A phenylalanine on a lysine-rich helix marked this site on the protein component of ribonuclease P from Cyclobacterium, where the helix met neighboring strands and a basic loop. The binder was a nanobody. Both chains are numbered sequentially, without antibody numbering conventions.

Target: MRNCKFSKDERLHSKKSIKELFDKGSSFFLYPFKVICLDQEAAAENQILVSVSKRKLRKAVHRNYIKRRVKEAYRLNKFLLEEPGVTKKLIALVYVSQELMGYHKIEPKVKKILQKIPKAKFPKNE

Starting nanobody: DVQLQESGGGLVQAGGSLRLSCAASGSDFDDFQVGWWRQAPGKEREFVARIILGEFTDLADSVKGRFTISIDSAENTLALQMNRLKPEDTAVYYCFADFFGDYWGQGTQVTVSS

Here is the predicted structure of the unmutated complex.
């Protein structure tokens, strides 16, 4: 059985780590997401931050709707980050669309992002 | 294209206050990293304050407790409230935004006289 648990240790919330990610990370765009990544050589787990643009989705209920679906898509597909020899990452997924996408639209986009991350080279977090 | 316009600079006595404002066109301040850097005469540009993803604030040690940074999402403006100003705060203050690249305003002069 795949481990689909999304533990607290997999959530990026450390102010220090968020600053490093935005200072040193590399980004790419795959609509509706801006993705920022930074390698962590000694980390035990990947860490992810899911953010939704407040200007694009002004109601908190809409932002929470999107966050929940993105986190679910990540939880079910994060196994794609587990290739041999692939360094653990700090990841930010920033949703930048006004569209209130359902899970069936979000999941394929998240899956494609997670497939791309292990194949790319990102700056290392010391 | 993203364009940034600063306002609110000027001359103030030491101990006084100023509020800088930055208006953006072409993108939203909530999306990535936005903030303020400053450059004093003969010095390199230095970090002052930033907001990451409209949520995570960071201030230089030299301004903690004196400066406050905020975003007005409805008006898409970035503000820097500067209190208890010191002569060493004298600089040109630049609005900065990261929207798939670095964008800088033209700068606004802040001069603090003793």
């Amino acid at each position: 059985m795949r481990n689909c648990k999304f533990s607290k240790d997999e959530r990026l919330h450390s102010k220090k780590s968020i600053k490093e990610l935005f200072d040193k990370g590399s980004s790419f765009f795959l609509y509706p997401f801006k993705v920022i990544c930074l390698d962590q050589e000694a980390a035990a787990e990947n860490q992810i931050l899911v953010s939704v643009s407040k200007r694009k989705l002004r109601k908190a209920v809409h932002r929470n709707y999107i966050k929940r679906r993105v986190k679910e898509a990540y939880r079910l597909n994060k196994f794609l980050l587990e290739e041999p020899g692939v360094t653990k990452k700090l990841i930010a997924l920033v949703y930048v669309s006004q569209e209130l996408m359902g899970y069936h639209k979000i999941e394929p986009k998240v899956k494609k992002i997670l497939q791309k991350i292990p194949k790319a080279k990102f700056p290392k977090n010391e | 294209d993203v364009q940034l316009q600063e306002s609110g600079g000027g001359l103030v006595q030491a101990g006084g206050s100023l509020r800088l404002s930055c208006a953006a066109s072409g993108s939203d301040f909530d999306d990535f990293q936005v903030g303020w850097w400053r450059q004093a005469p003969g010095k390199e540009r230095e970090f002052v304050a930033r907001i990451i993803l409209g949520e995570f604030t960071d201030l230089a040690d030299s301004v903690k407790g004196r400066f406050t940074i905020s975003i007005d999402s409805a008006e898409n403006t970035l503000a820097l409230q500067m209190n208890r100003l010191k002569p060493e705060d004298t600089a040109v203050y630049y609005c900065f935004a990261d929207f798939f690249g670095d964008y800088w305003g033209q700068g606004t002069q802040v001069t603090v006289s003793s």

All structures and effects described here came from computational prediction, judged at the interface, and none was measured.

At the start, the binder's CDR2 lay against that phenylalanine, target F22. CDR1 reached the target's S53 to R55 loop, and CDR3 met the strands. Each design was compared with its parent, the best sequence up to that point. Edits always refer to the binder.

Design 1 combined L53N and F100L. In CDR2, L53 had rested against target F22, L49 and V94, while F100 in CDR3 had touched target F29 and K34. The pair scored far below the parent, and the complex could not be modelled reliably. A polar amide plausibly suited that hydrophobic patch poorly, although the edits were not separated.

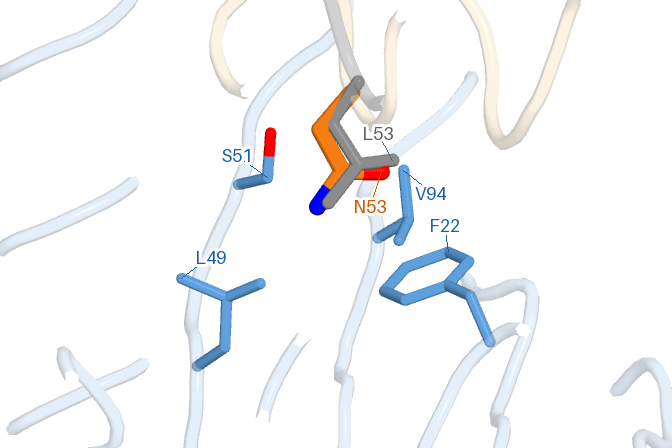
L53N near target F22, L49, S51 and V94, with the old side chain gray, the new one orange and target residues blue. Each close-up shows one of several predicted models, with close polar atoms joined by dashes; the discussion ignores those that don't recur across predictions.

Design 2 made L53F alone, at the leucine touching target F22, L49 and V94. The result was a large predicted loss, with no dependable binding geometry. Hydrophobicity was apparently not enough, and a rigid ring may have been too bulky for the space.

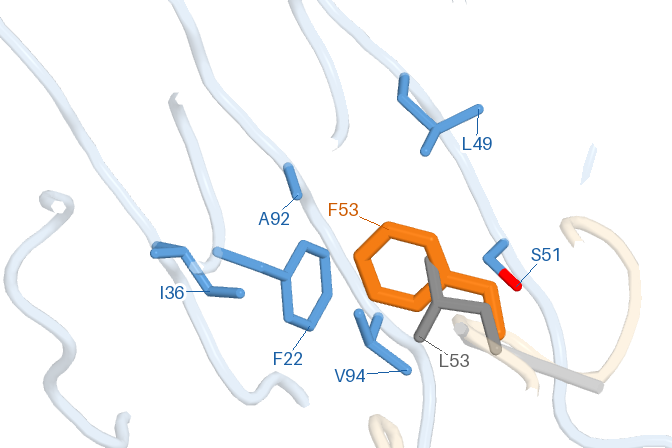
L53F among target F22, I36, L49, S51, A92 and V94.

Design 3 introduced R50K in CDR2, where the arginine had formed a salt bridge with target D23 and lain near the like charge of K19. It was predicted to be deleterious, and the nanobody's placement became uncertain. Lysine kept the charge, so arginine's reach or its forked hydrogen-bonding group may have mattered.

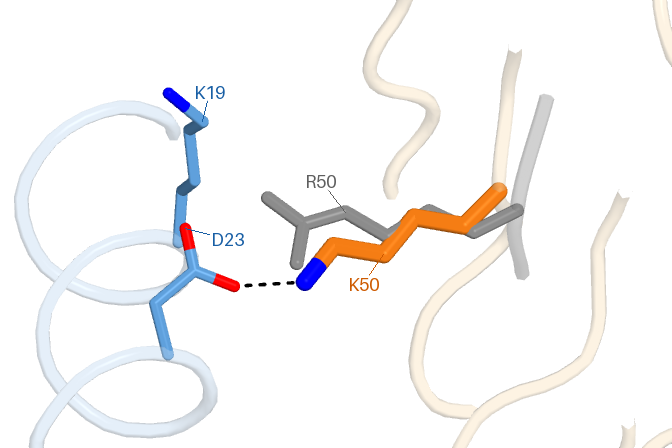
R50K beside target K19 and D23.

Design 4 paired L53M, at the hydrophobic patch around target F22, with D58Q, at a CDR2 aspartate salt-bridged to target K19. It scored far below the parent and gave no trustworthy complex. Losing the charge pair or the leucine's branched shape could each have been responsible.

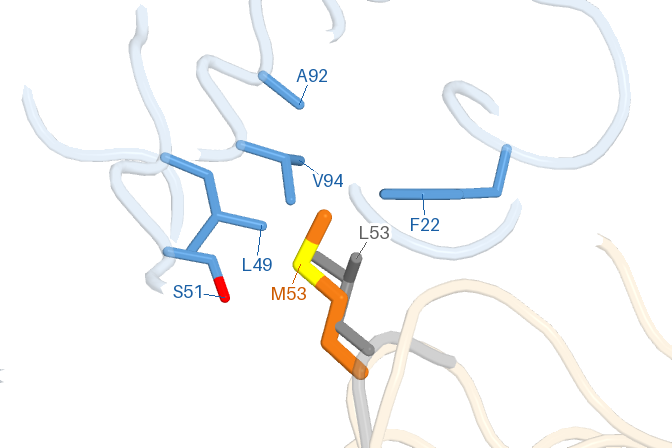
L53M with target F22, L49, S51, A92 and V94.

Design 5 joined I52V to L53M. The isoleucine had contacted target I18 and F22, and the leucine F22, L49 and V94. A large loss was predicted, again without a reliable model. Shortening one side chain while unbranching its neighbor may have spoiled their joint fit around F22.

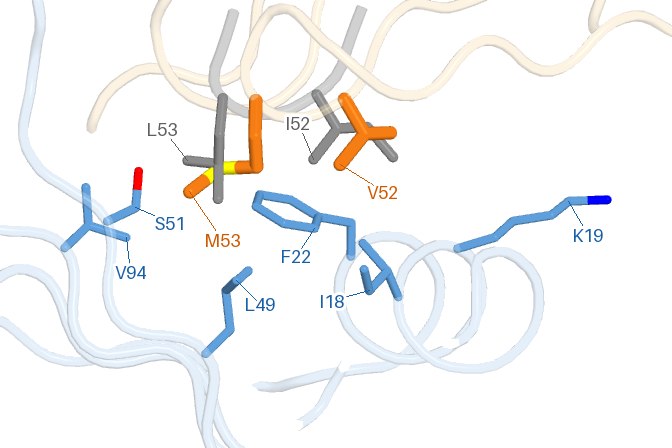
I52V and L53M facing target I18, K19, F22, L49, S51 and V94.

Design 6 carried I52T, at the contact with target I18 and F22, and T57D, at a CDR2 residue that had only grazed target K15. The combination was predicted to be strongly deleterious, and its docking was unresolved. Threonine's smaller, polar side chain probably covered the hydrophobic helix face poorly, but the aspartate could also have contributed.

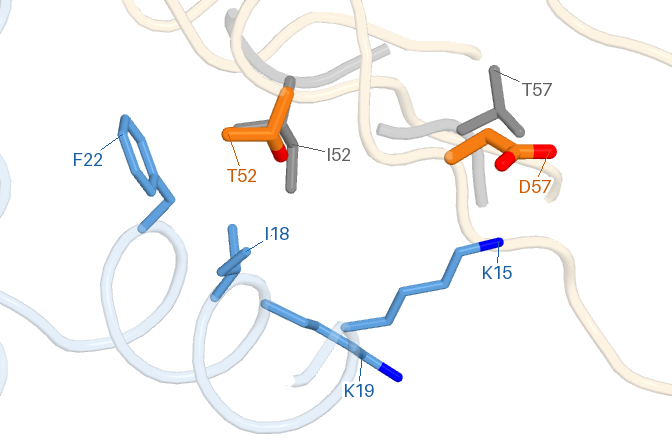
I52T and T57D near target K15, I18, K19 and F22.

Design 7 tested T57W and F100D. T57 had brushed target K15, and F100 had lain against target F29 and K34. Together they were predicted to be neutral. W57 found no lasting partner and D100 only skimmed target R55, while binder D31 gained contact with target K54 and binder D98 formed a salt bridge with K34. These gains may have offset the lost ring. The starting sequence remained the parent.

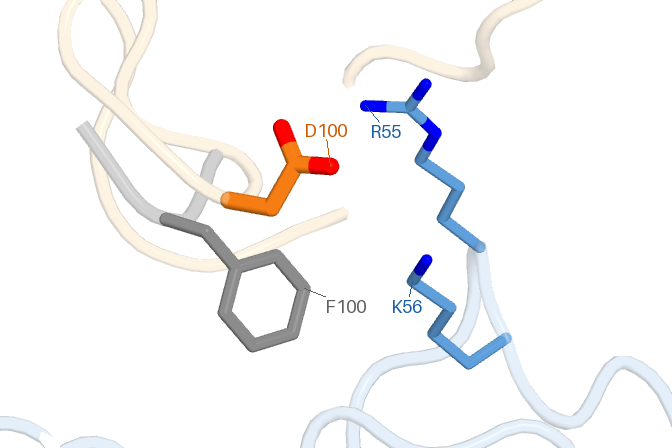
F100D near target R55 and K56, with the old binder superimposed on the new pose.

Design 8 made F32D in CDR1, where the ring had leaned on target K34. It scored above the parent and was carried forward. D32 itself hardly touched K34, but binder D28 and D31 both gained salt bridges to target K56, and D31 reached V96. Binder D30 lost contact with K54. The benefit therefore seemed indirect, perhaps from a more acidic CDR1 settling differently against the basic loop.

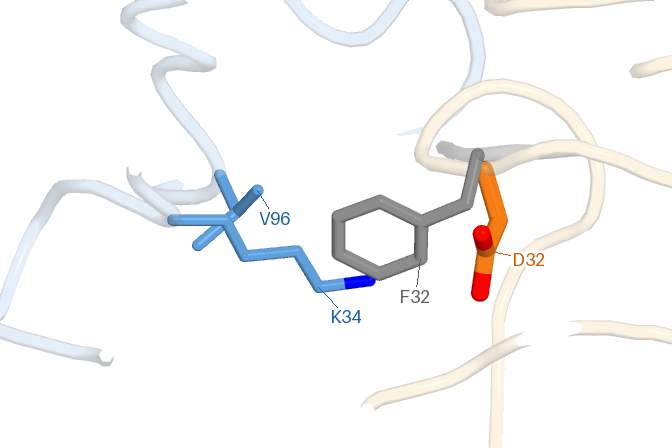
F32D beside target K34 and V96.

Design 9 combined F56L and F100L. In CDR2, F56 had touched target I18 and L49, while F100 in this parent lay along target S27, F28, F29 and K34. The pair gave a large predicted gain and became the parent. L100 retained those partners, whereas L56 kept I18 and exchanged L49 for K15 and K19. Binder I52 also reached K19, and D31 sat closer against S53 while losing its bridge to K56. The smaller leucine may have seated CDR2 better along the helix, though neither edit was tested alone.

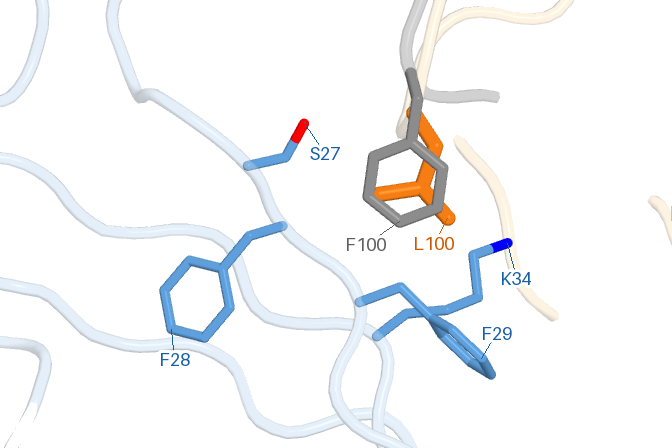
F100L against target S27, F28, F29 and K34.

Design 10 introduced D31F. This CDR1 aspartate had hydrogen-bonded to target S53 and, through a backbone interaction, to K34, while also contacting V94 and V96. The design scored far below the parent. F31 held no persistent contact, the nanobody shifted, and binder D28 lost its bridges to target R55 and K56, despite new contacts elsewhere. The position likely needed a small hydrogen-bond acceptor, even with valines nearby.

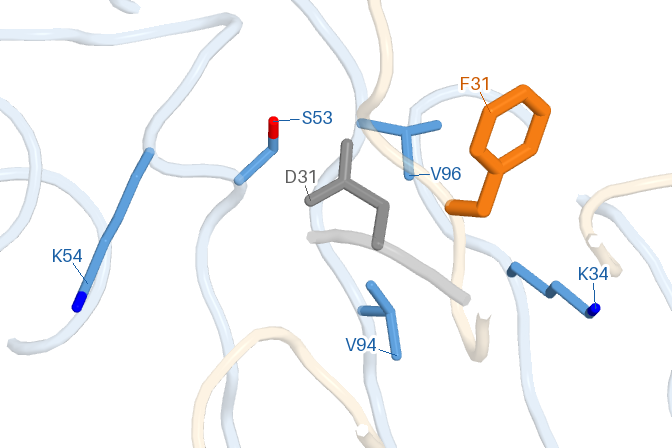
D31F with target K34, S53, K54, V94 and V96.

Design 11 paired F29D and G54E. Binder F29 in CDR1 had had no regular target partner, and G54 in CDR2 had just reached target K54. A large predicted loss followed. D29 formed a salt bridge with target K56 and E54 hydrogen-bonded to the K54 backbone, but the binder moved and D28 lost its bridges to R55 and K56. The new polar contacts seemed to come at the expense of a better arrangement.

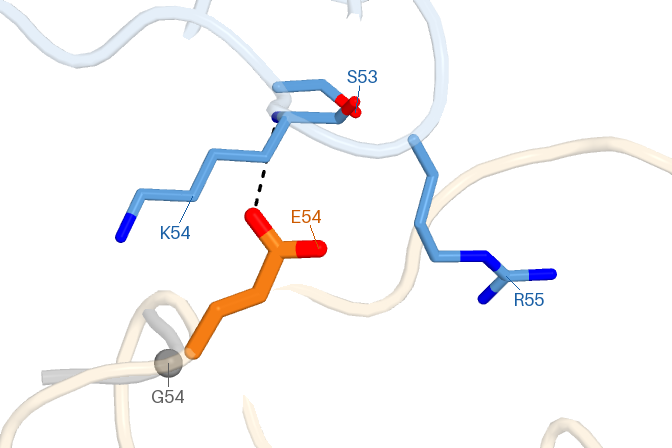
G54E near target S53, K54 and R55.

Design 12 made F99L in CDR3. The ring had nestled among target F22, S27, K34, V35, I36 and V94, and the residue made a backbone hydrogen bond with S27. The edit was predicted to be strongly deleterious. L99 kept only a faint contact with K34, and the backbone bonds from binder D31 to K34 and binder S73 to R55 disappeared. Leucine probably could not fill the space between helix and strands.

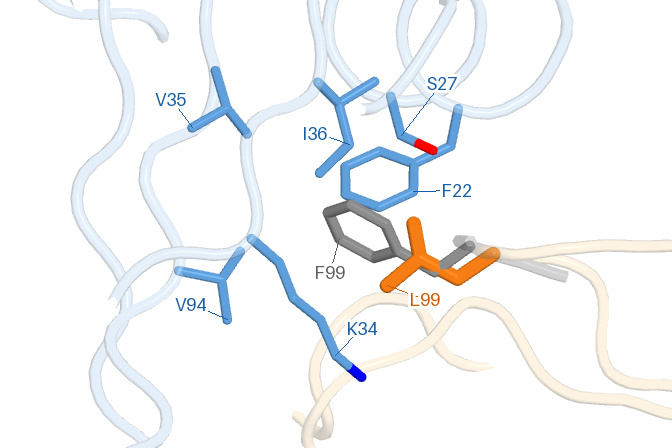
F99L among target F22, S27, K34, V35, I36 and V94.

Design 13 combined F29D and Q33D in CDR1. Binder F29 had made no consistent target contact, while Q33 had rested on target F22. It scored far below the parent, with no credible placement. A charge beside that aromatic ring may have been unfavorable, but its effect could not be separated from that of F29D.

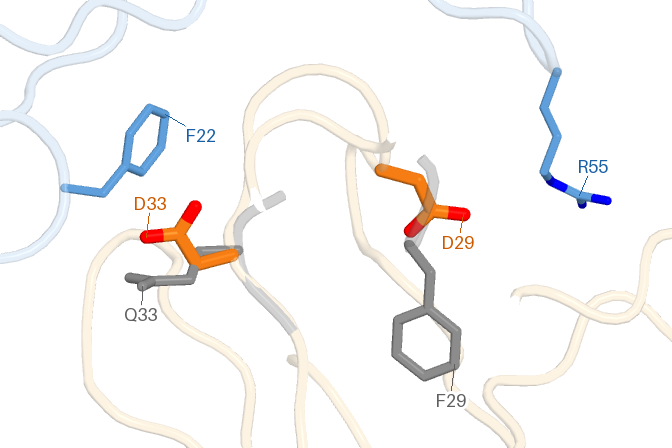
Q33D and F29D with target F22 and R55, the variant superimposed on the earlier design's pose.

Design 14 joined D31F, at the hydrogen bonds with target S53 and K34, to F99I, at the ring lodged between target F22 and the strands. The predicted loss was large. The binder shifted, leaving F31 without a stable partner and I99 only brushing target R55, and binder D28 lost its salt bridges. D31F had been costly alone, so isoleucine's share was unclear.

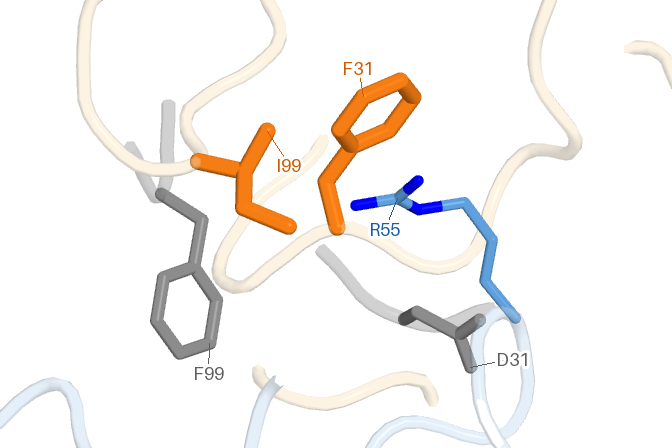
F99I and D31F with target R55, the old binder superimposed on the new pose.

Design 15 carried T57Q and D58I. T57 had lightly touched target K19, and D58 had formed a salt bridge with it. The pair scored far below the parent. Q57 grazed K15, and I58 still touched K19 but could not pair with its charge. Binder R50, I52 and L56 stopped packing against K19, and R50 was left near its like charge. The aspartate had plausibly held this lysine in place for its neighbors.

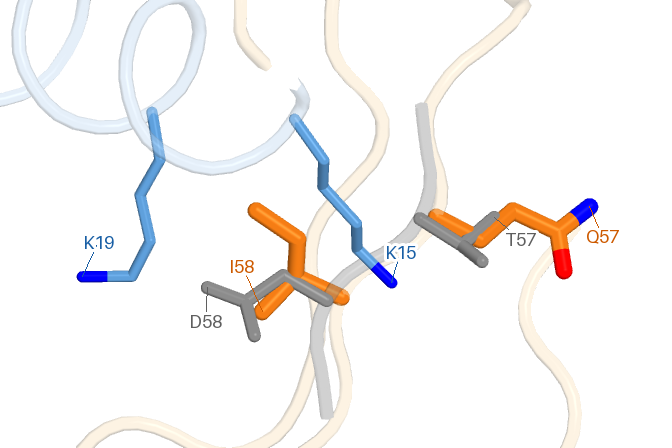
D58I and T57Q beside target K15 and K19.

Design 16 tested F29D alone, at the binder phenylalanine with no regular target contact. It was predicted to be strongly deleterious. D29 only skimmed target R55 and K56. Binder D30 gained a hydrogen bond to S53, but D28 lost its bridge to R55 and D31 its backbone bond to K34. The ring may have supported CDR1 from within, which could also account for the losses in designs 11 and 13.

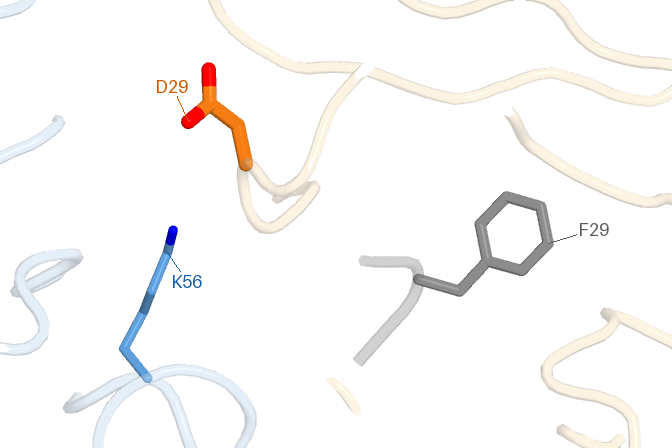
F29D near target K56, with the old binder superimposed on the new pose.

Design 17 made D102R, at a CDR3 residue that had not engaged the target. It scored level with the parent and was not retained. The arginine also stayed clear of the interface, which probably explained why reversing the charge mattered so little.

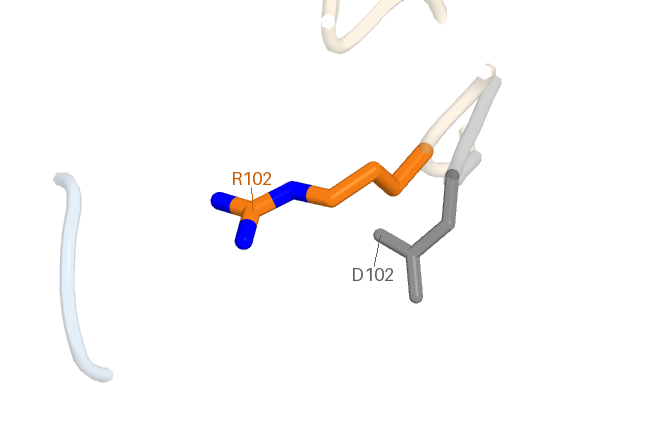
D102R, with no target residue close enough to be drawn.

Design 18 introduced S27N in CDR1, where the binder's serine had only brushed target K34. A large loss was predicted. N27 had no lasting contact, binder D31 lost its backbone bond with K34, and F99 no longer lay against that lysine. The serine's slight contact did not explain so large an effect, though a change in loop shape might.

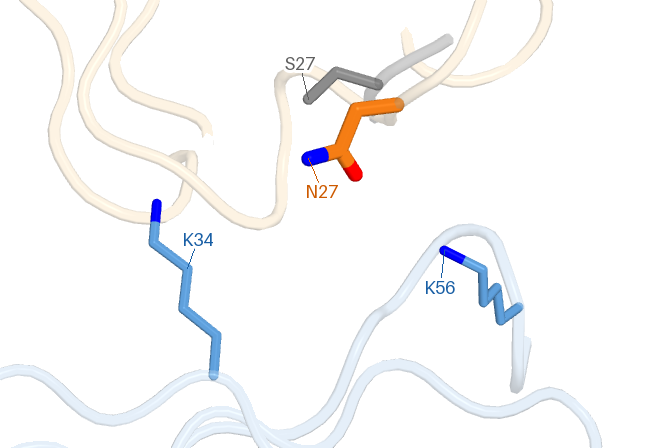
S27N near target K34 and K56.

The best sequence overall was design 9, carrying F32D, F56L and F100L. It scored far above the start and had a confidently predicted interface, which included framework contacts from binder S73, A74 and N76 to target R55.

Final nanobody: DVQLQESGGGLVQAGGSLRLSCAASGSDFDDDQVGWWRQAPGKEREFVARIILGELTDLADSVKGRFTISIDSAENTLALQMNRLKPEDTAVYYCFADFLGDYWGQGTQVTVSS

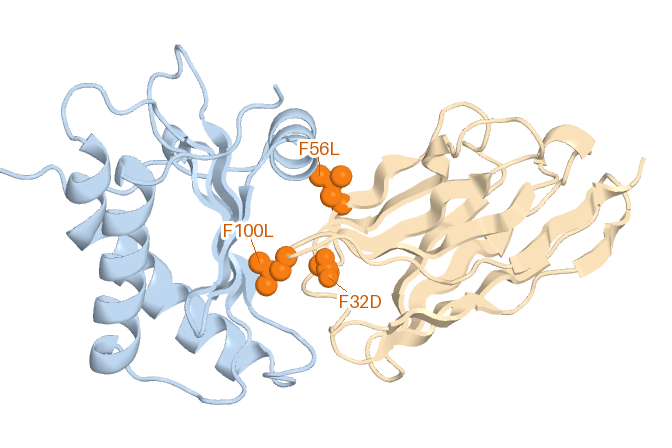
The final complex, with the target pale blue, the binder pale orange and side chains changed from the start as orange spheres.

The predictions favored closely fitted hydrophobic side chains around target F22: phenylalanine at binder 99, leucine at 53 and, on less direct evidence, isoleucine at 52. Leucines at 56 and 100, supported only as a pair, covered the helix and the strand edge. Around this center, the models favored arginine at binder 50 for target D23, aspartate at 58 for K19, aspartate at 31 for S53, and an acidic CDR1 with D32 and with D28 facing R55 and K56.

They disfavored a ring at binder 53 or 31, a smaller aliphatic side chain at 99, and designs that removed the charge at 58. They also argued against adding acids indiscriminately to suit this basic target, and for keeping binder S27 and F29, which hardly touched it but may have held CDR1 in shape.